# Mutating an antibody Fv against a Bacillaceae alpha/beta hydrolase

The target is an alpha/beta hydrolase from Bacillaceae, possibly a single domain of it: MRIEKYKVETPKGTLQYNISGNGKPNIVLINGGSGPIEGWMKILPAISESSSVFSYNRFGVAGSDKPKESQDGFNIVNTLREALTSVGFKPPFLLAGHS

The starting Fv, with its heavy (H:) and light (L:) chains each numbered sequentially: VH: QVQLVQSGAEVKKPGSSVKVSCKASGYTFTNYGIHWVRQAPGQGLEWIGYIRPGYGTSEYNQKFKDKATITADESTNTAYMELSSLRSEDTAVYYCARRYYPLDYWGQGTLVTVSS VL: DIQMTQSPSTLSASVGDRVTITCSASSSLRAIHWYQQKPGKAPKLLIYTTDNLQSGVPARFSGSGSGTEFTLTISSLQPDDFATYYCHQNLAYPGTFGQGTKVEVK

Predicted complex (target, then binder):
Amino acid sequence: MRIEKYKVETPKGTLQYNISGNGKPNIVLINGGSGPIEGWMKILPAISESSSVFSYNRFGVAGSDKPKESQDGFNIVNTLREALTSVGFKPPFLLAGHS
Amino acid sequence: QVQLVQSGAEVKKPGSSVKVSCKASGYTFTNYGIHWVRQAPGQGLEWIGYIRPGYGTSEYNQKFKDKATITADESTNTAYMELSSLRSEDTAVYYCARRYYPLDYWGQGTLVTVSS
Amino acid sequence: DIQMTQSPSTLSASVGDRVTITCSASSSLRAIHWYQQKPGKAPKLLIYTTDNLQSGVPARFSGSGSGTEFTLTISSLQPDDFATYYCHQNLAYPGTFGQGTKVEVK
Repeated sequence: MRIEKYKVETPKGTLQYNISGNGKPNIVLINGGSGPIEGWMKILPAISESSSVFSYNRFGVAGSDKPKESQDGFNIVNTLREALTSVGFKPPFLLAGHS
Repeated sequence: QVQLVQSGAEVKKPGSSVKVSCKASGYTFTNYGIHWVRQAPGQGLEWIGYIRPGYGTSEYNQKFKDKATITADESTNTAYMELSSLRSEDTAVYYCARRYYPLDYWGQGTLVTVSS
Repeated sequence: DIQMTQSPSTLSASVGDRVTITCSASSSLRAIHWYQQKPGKAPKLLIYTTDNLQSGVPARFSGSGSGTEFTLTISSLQPDDFATYYCHQNLAYPGTFGQGTKVEVK
């Protein structure tokens, strides 16, 4: 499976992301630590058959910019919200993550 | 109050270069990319490229990769675009714009006229 | 590159008319933006992310669409609305604009 990556500008830097599928619900995959988008490769084909799936590289990962501020929970959520809004990936969301 | 103020109109001879400035105010300069868009007389809008101040990240439309050089000076909150080897078809209004989702704030435009 | 094609290229209308402008993309897009431009002025953002009205823009403007087909609607055209309108995508580089739709007095 080939994962195409795009870039989105946010106030705190530019992030790499992928959106796969065109169904519902809208699913947002949140990597723990420094895991890249490719960490989802095993499940992405199956879940994107019936839903739309957003995944991204957090600041400091792969082709995303290095962070300019601490990556605490508030900063991560705010950055993600800006990215989702910018690319037109609208609520309601199912959130899925790993650590 | 977000504001982008561009340098004044330029008349240039073929083969020369021009550097257009875009001074930003009313926001944190390094939080947003500055994009450049041109509009030839009577024509539509064409994206040239952008820079992210502070990060140095930039992208160019392949059409303009050998024509335009985009830079930024964080000490003056100013972005620049230099056009090289000017030809008459480079005659256009050149805009800078801030990106936050779309291009939400635009400079007033700089007319560059290339004629002998 | 993603090609954006607007229809019509020119539209003649009277004050009070409902005006609809369409934008077709060569690839499926999740969102597009709309700008208004008057002669001698910079483009002005109207609608961002398909259907969000920019602050200060009159409520008679609205956007809709998905996939490859998007529309800008002016519910009741006003004298201030005679202008050229552009659709825009910036999801893929290079960002691209439609060729423009000029709305002029009938």

All structures and binding effects here are computed predictions, not measurements.

## H:Y101→R

The modeled complex suggests that H:Y101→R tightens binding relative to the starting design. In CDR-H3, the tyrosine hydrogen-bonds to E82 and rests against E82, T85 and S86, all on a target helix. Arginine still lies along T85 and S86 but forms a salt bridge with E82. The gain probably comes from adding a complementary charge while keeping a long side chain. This variant becomes the working design.

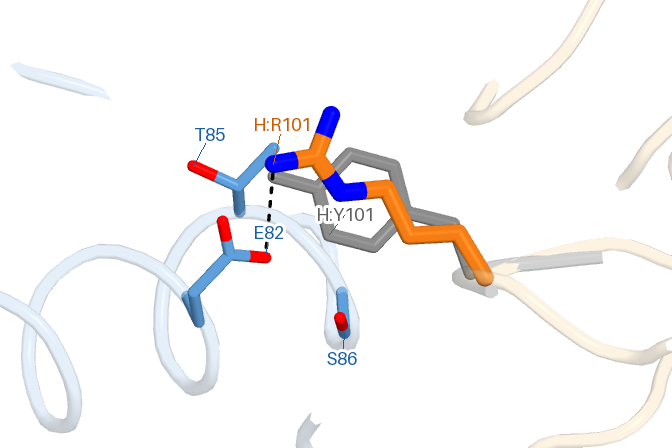
H:Y101→R beside target E82, T85 and S86, with the old side chain in gray, the new one in orange and target residues in blue. Only one of the repeated predictions is pictured each time, with dashes for its possible hydrogen bonds; the text goes by what most predictions agree on, which may be fewer bonds.

## H:Y100→A

The H:Y100→A mutation severely compromises predicted affinity. This CDR-H3 tyrosine touches both P11, in a target loop, and E82, to which it also hydrogen-bonds. With alanine, the complex cannot be modeled reliably. A methyl group offers neither the ring's surface nor its hydroxyl, so a link between two parts of the target is presumably lost. H:Y100 stays.

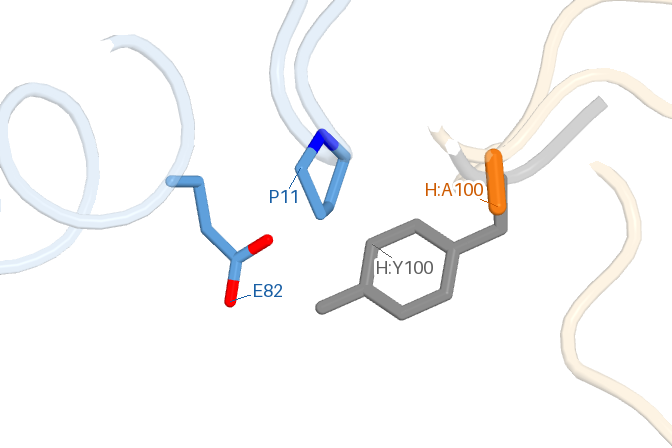
H:Y100→A with target P11 and E82.

## H:R101→S

By the model's reckoning, the H:R101→S variant is a much weaker binder than the working design. Arginine supplies the salt bridge to target E82 and the contacts with T85 and S86, whereas serine yields no dependable binding geometry. Although serine can hydrogen-bond, it is uncharged and likely too short to reach along the helix.

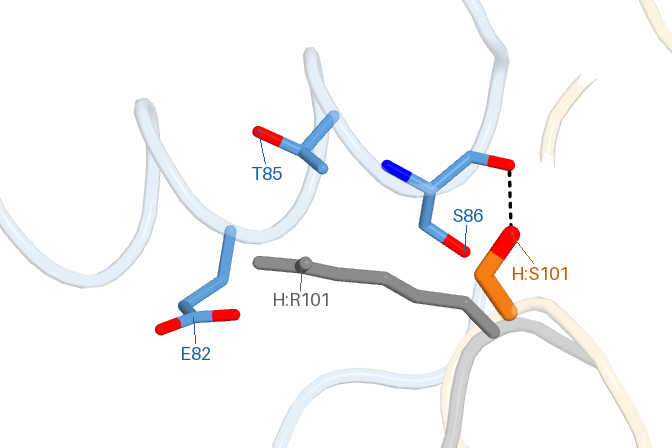
H:R101→S with target E82, T85 and S86.

## H:R101→V

Variant H:R101→V shows a large loss in predicted affinity. Its placement on the target is uncertain, so no new contacts can be assigned. Valine is hydrophobic and branches close to the backbone, which plausibly leaves it unable either to pair with target E82 or to cover T85 and S86 as arginine does.

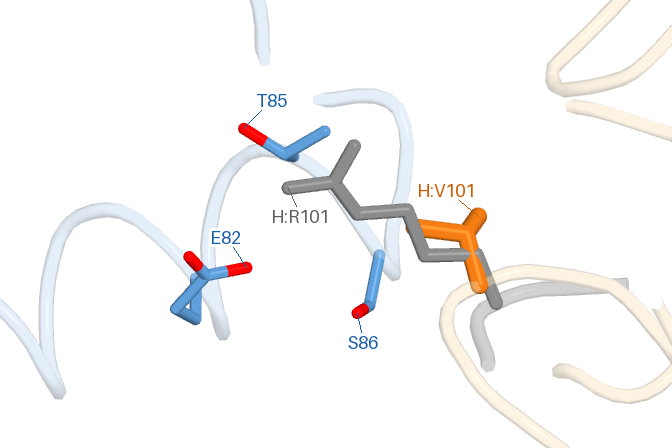
H:R101→V with target E82, T85 and S86.

## H:R101→N

For the H:R101→N variant, computed binding is far weaker than that of the working design. Again, no trustworthy arrangement replaces arginine's hold on the target helix. Asparagine can donate hydrogen bonds, but it is short and neutral. Since tyrosine is workable here and serine, valine and asparagine are not, reach appears to be the basic requirement, with positive charge a further benefit. H:R101 is kept.

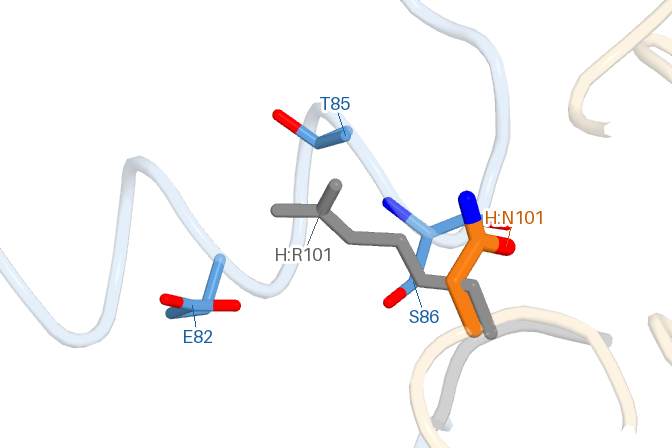
H:R101→N with target E82, T85 and S86.

## H:Y55→K

H:Y55→K has essentially no effect on predicted binding. The CDR-H2 tyrosine hydrogen-bonds to the backbone of target K12 and lies against G13, D65 and K68. Lysine retains only the K68 contact. Nearby, the H:T30 backbone gains a hydrogen bond to K68, and H:R52 settles against G13 while also approaching the like-charged K68. These gains and losses may roughly cancel, and the working design keeps its tyrosine.

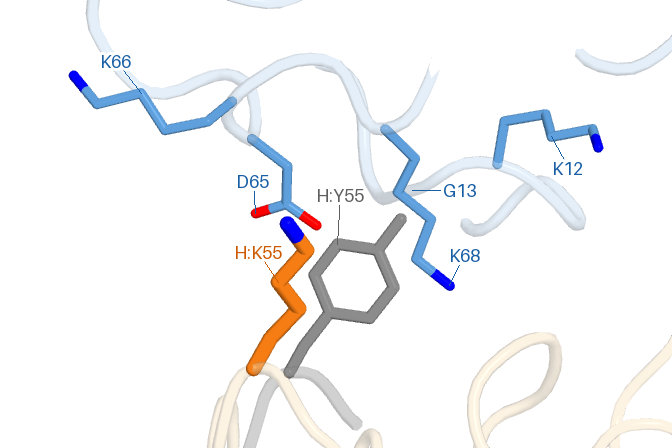
H:Y55→K among target K12, G13, D65, K66 and K68.

## H:R52→H

The modeled complex suggests that H:R52→H greatly loosens binding. From CDR-H2, arginine hydrogen-bonds to the backbone of target T10 and P11, where a strand runs into a loop. The histidine variant has no reliable docked position. Shorter and mostly neutral, histidine probably cannot deliver a donor to the same backbone carbonyls. Arginine remains.

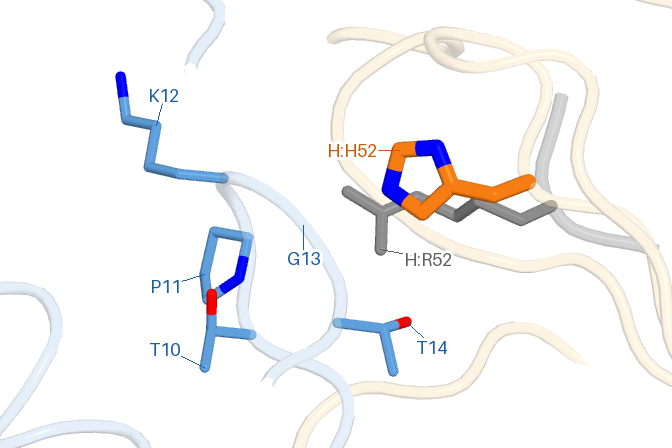
H:R52→H beside the target segment from T10 to T14.

## L:Y93→R

The L:Y93→R mutation leaves predicted affinity about where it is. The CDR-L3 tyrosine hydrogen-bonds to E9 on a target strand, but arginine only grazes that glutamate. Contacts of H:N31 with P11 and of H:R101 with S86 also drop out. A positive charge near an acid does not guarantee a salt bridge, and E9 already has one with H:R99. The mutation is not adopted.

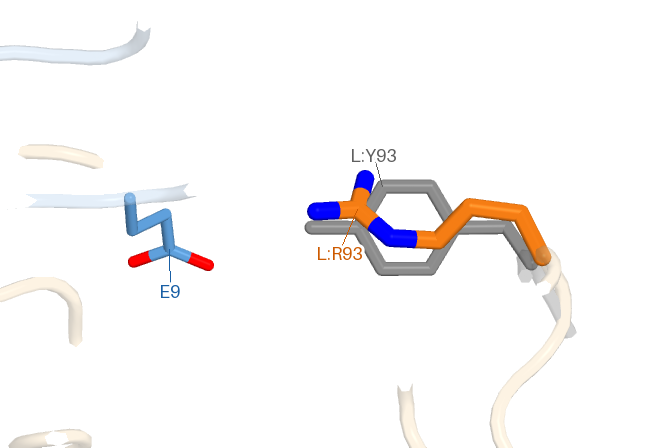
L:Y93→R with target E9.

## L:R30→F

By the model's reckoning, the L:R30→F variant binds about as well as the working design. In CDR-L1, arginine lies against target I19 and G88 and hydrogen-bonds to the G21 backbone. Phenylalanine gives up that bond and nestles against I19, S52 and F89.

CDR-L3 contacts change too: L:L91 leaves V87 for Y17, touching it and making a backbone hydrogen bond, while L:A92 meets Y6. New packing seems to offset what is lost, and L:R30 is retained.

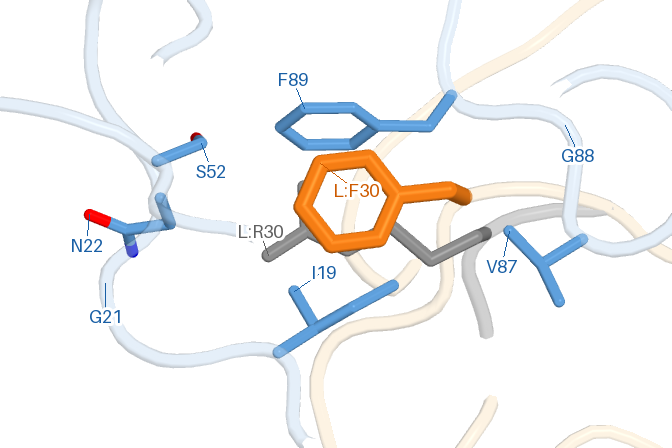
L:R30→F at the target patch that includes I19, G21, S52, G88 and F89.

## H:G54→K

Variant H:G54→K suffers a steep loss in computed affinity. This CDR-H2 glycine only brushes target K68, and with lysine the model finds no convincing complex. The slight original contact does not explain so large an effect. Lysine might repel K68, or the loop may need a backbone shape that glycine adopts most easily. Glycine stays.

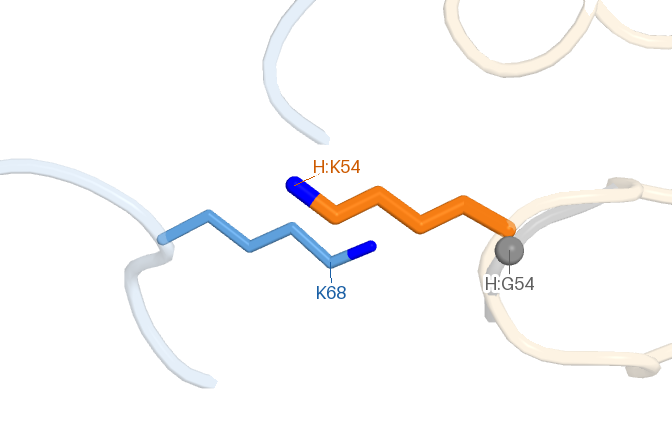
H:G54→K near target K68, with the variant laid onto the earlier design's pose.

## H:R52→L

For the H:R52→L variant, predicted binding falls far below that of the working design. No credible binding mode emerges. Leucine offers hydrophobic bulk, but its side chain has no donors to replace arginine's hydrogen bonds to the backbone of target T10 and P11, which likely accounts for the loss.

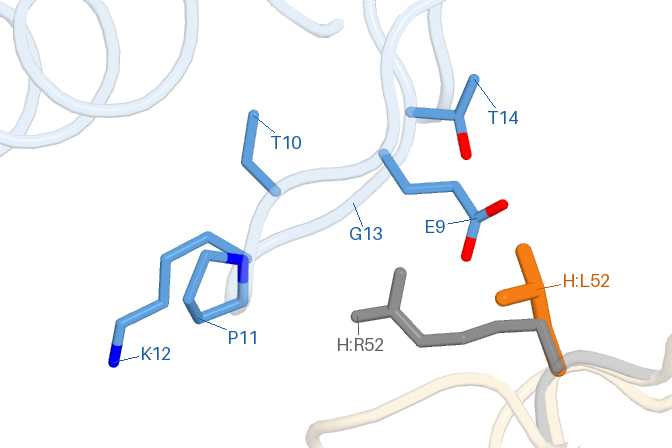
H:R52→L beside target E9 to T14, with the variant laid onto the earlier design's pose.

## H:R52→D

H:R52→D sharply weakens predicted binding. This complex is also too uncertain for its contacts to be read. Aspartate is a short acceptor, poorly matched to the carbonyls of target T10 and P11, and it brings negative charge toward D65. Together with histidine and leucine, it suggests that the position needs a long hydrogen-bond donor. H:R52 is kept.

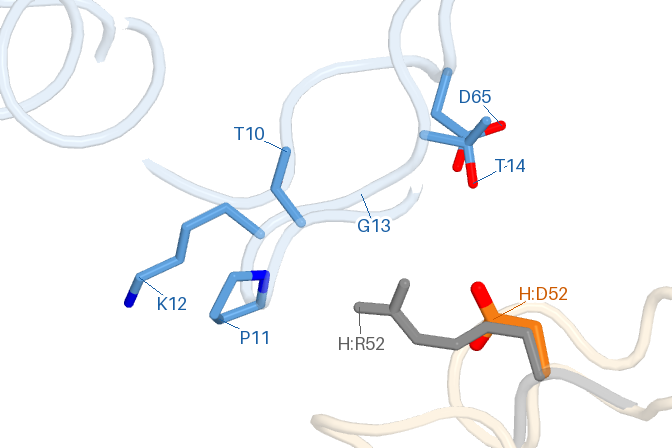
H:R52→D near target T10 to T14 and D65, with the variant laid onto the earlier design's pose.

## L:Y93→F

The modeled complex suggests that L:Y93→F does not appreciably change binding. Removing the hydroxyl removes the hydrogen bond to target E9, and the remaining ring makes no consistent contact with the target. As with arginine here, the bond looks dispensable, perhaps because H:H35, H:Y50 and H:R99 already engage E9. The working design retains tyrosine.

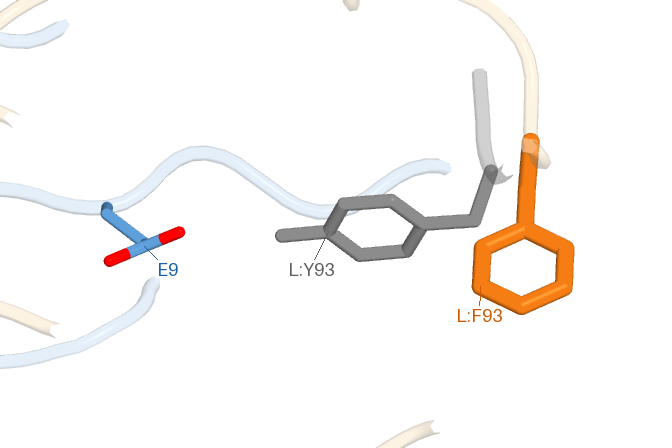
L:Y93→F with target E9.

## L:T49→I

The L:T49→I mutation boosts predicted affinity. In CDR-L2, threonine makes only glancing contact with target T85, G88 and K90, around the end of the helix. Isoleucine sits firmly against T85. It keeps threonine's branched shape but replaces the hydroxyl with a larger, nonpolar group, which probably fits better against the nonpolar part of T85. The mutation joins H:R101 in the working design.

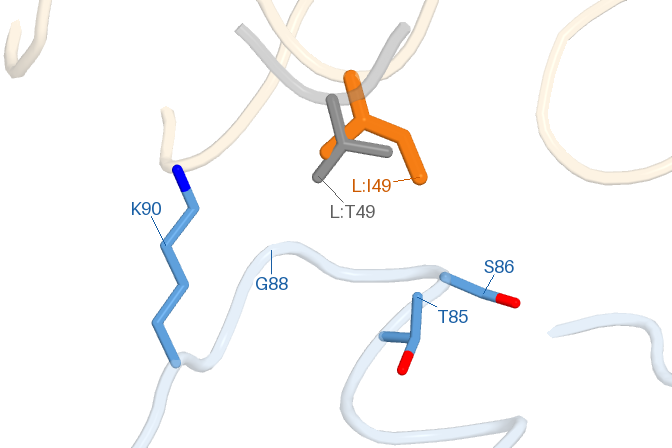
L:T49→I with target T85, S86, G88 and K90.

## H:Y55→D

By the model's reckoning, the H:Y55→D variant is a weaker binder than the working design. Tyrosine's hydrogen bond to the target K12 backbone and its contacts with G13, D65 and K68 give way to a carboxylate close to the acidic D65. H:R52 also trades its bonds to the T10 and P11 backbone for one to T14. Since lysine sheds much of the same packing without a net penalty, repulsion and the disturbance of H:R52 are the likelier causes. Aspartate is not carried forward.

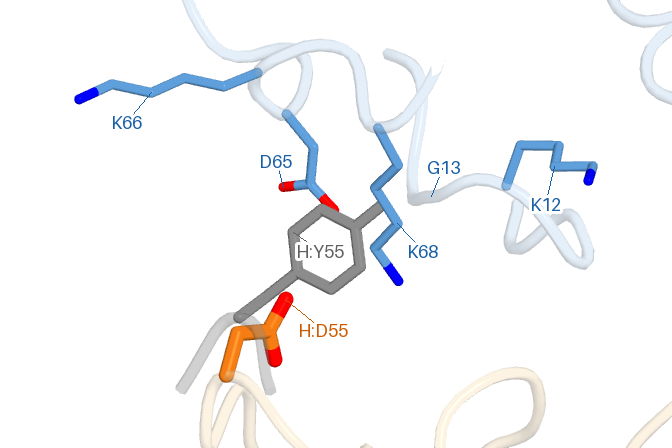
H:Y55→D among target K12, G13, D65, K66 and K68.

## L:R30→Y

Variant L:R30→Y shows a loss in predicted affinity. In the current working design, arginine touches target I19, G88 and F89 and hydrogen-bonds to S52 and the G21 backbone. Tyrosine preserves the I19, F89 and G21 interactions but loses those with S52 and G88.

Phenylalanine, tested before L:I49 was present, may fare better because it comes with new CDR-L3 contacts that tyrosine does not bring. The differing backgrounds make that comparison tentative. L:R30 stays.

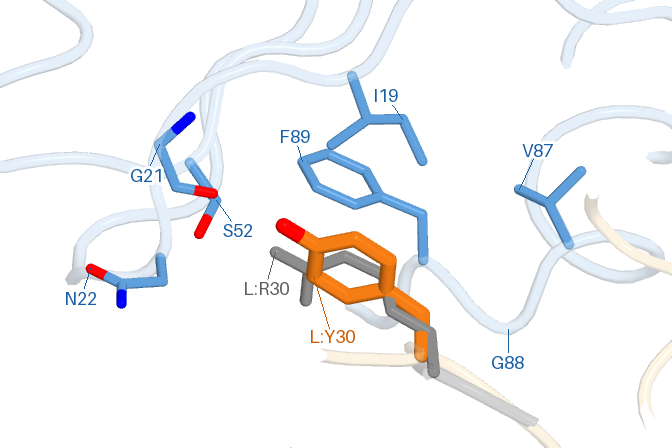
L:R30→Y at the target patch that includes I19, G21, S52, G88 and F89.

## H:Y55→W

For the H:Y55→W variant, computed binding is stronger than that of the working design. Tryptophan keeps tyrosine's contacts with target G13, D65 and K68 and also lies against K12. The hydrogen bond to the K12 backbone is replaced by one to the K66 backbone. The broader ring plausibly spans these two target loops more fully, while its NH supplies a donor and it adds no charge beside D65. H:W55 enters the working design.

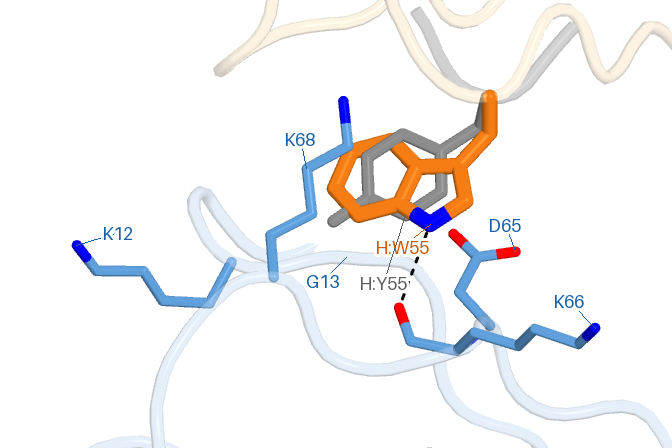
H:Y55→W among target K12, G13, D65, K66 and K68.

## L:I49→T

L:I49→T greatly weakens predicted binding. Restoring threonine exchanges isoleucine's close fit against target T85 for faint contacts with T85 and G88. This supports the value of a nonpolar side chain here, now with H:W55 present. The loss is larger than the earlier gain, a difference the contacts do not explain. Isoleucine is kept.

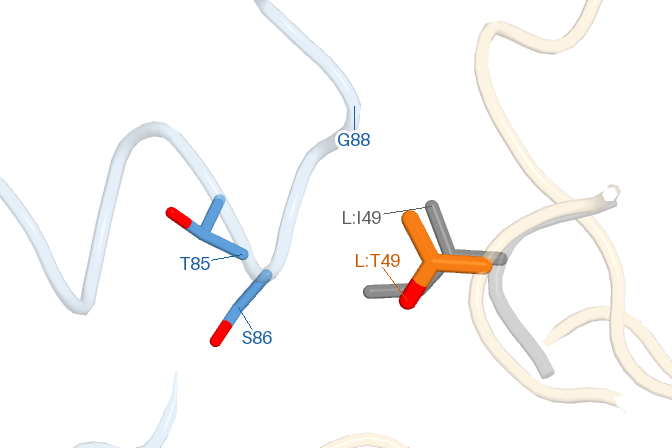
L:I49→T with target T85, S86 and G88.

## The resulting design

The best design overall carries H:Y101→R, L:T49→I and H:Y55→W. It is predicted to bind far better than the starting Fv, with moderate confidence in the modeled interface.

Its sequences are: VH: QVQLVQSGAEVKKPGSSVKVSCKASGYTFTNYGIHWVRQAPGQGLEWIGYIRPGWGTSEYNQKFKDKATITADESTNTAYMELSSLRSEDTAVYYCARRYRPLDYWGQGTLVTVSS VL: DIQMTQSPSTLSASVGDRVTITCSASSSLRAIHWYQQKPGKAPKLLIYITDNLQSGVPARFSGSGSGTEFTLTISSLQPDDFATYYCHQNLAYPGTFGQGTKVEVK

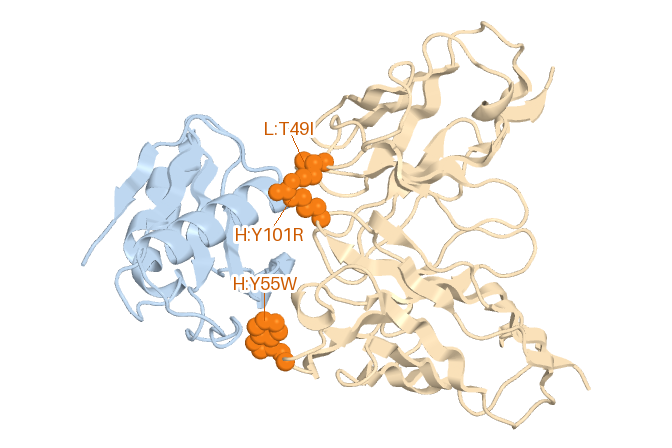
The whole final complex, with the target in pale blue, the binder in pale orange and side chains that differ from the start as orange spheres.

## What this target wants from a binder

At the target helix, the predictions favor a long, positive side chain at H:101 to pair with E82, a tyrosine at H:100 linking E82 to P11, and a nonpolar isoleucine at L:49 against T85. At the target segment from T10 to G13, they favor arginine at H:52 as a donor to the backbone, glycine at H:54, and tryptophan at H:55 reaching across to D65, K66 and K68.

Target E9 is held by H:H35, H:Y50 and H:R99, while H:E59 pairs with K7 and L:D51 with K90. None of these binder residues is mutated, so their importance is inferred from contacts alone. L:93 tolerates losing its hydrogen bond, and L:30 accommodates arginine or phenylalanine beside target I19.

The predictions disfavor short side chains at H:100 and H:101, histidine, leucine or aspartate at H:52, lysine at H:54, tyrosine at L:30, threonine at L:49, and an acid at H:55 facing target D65.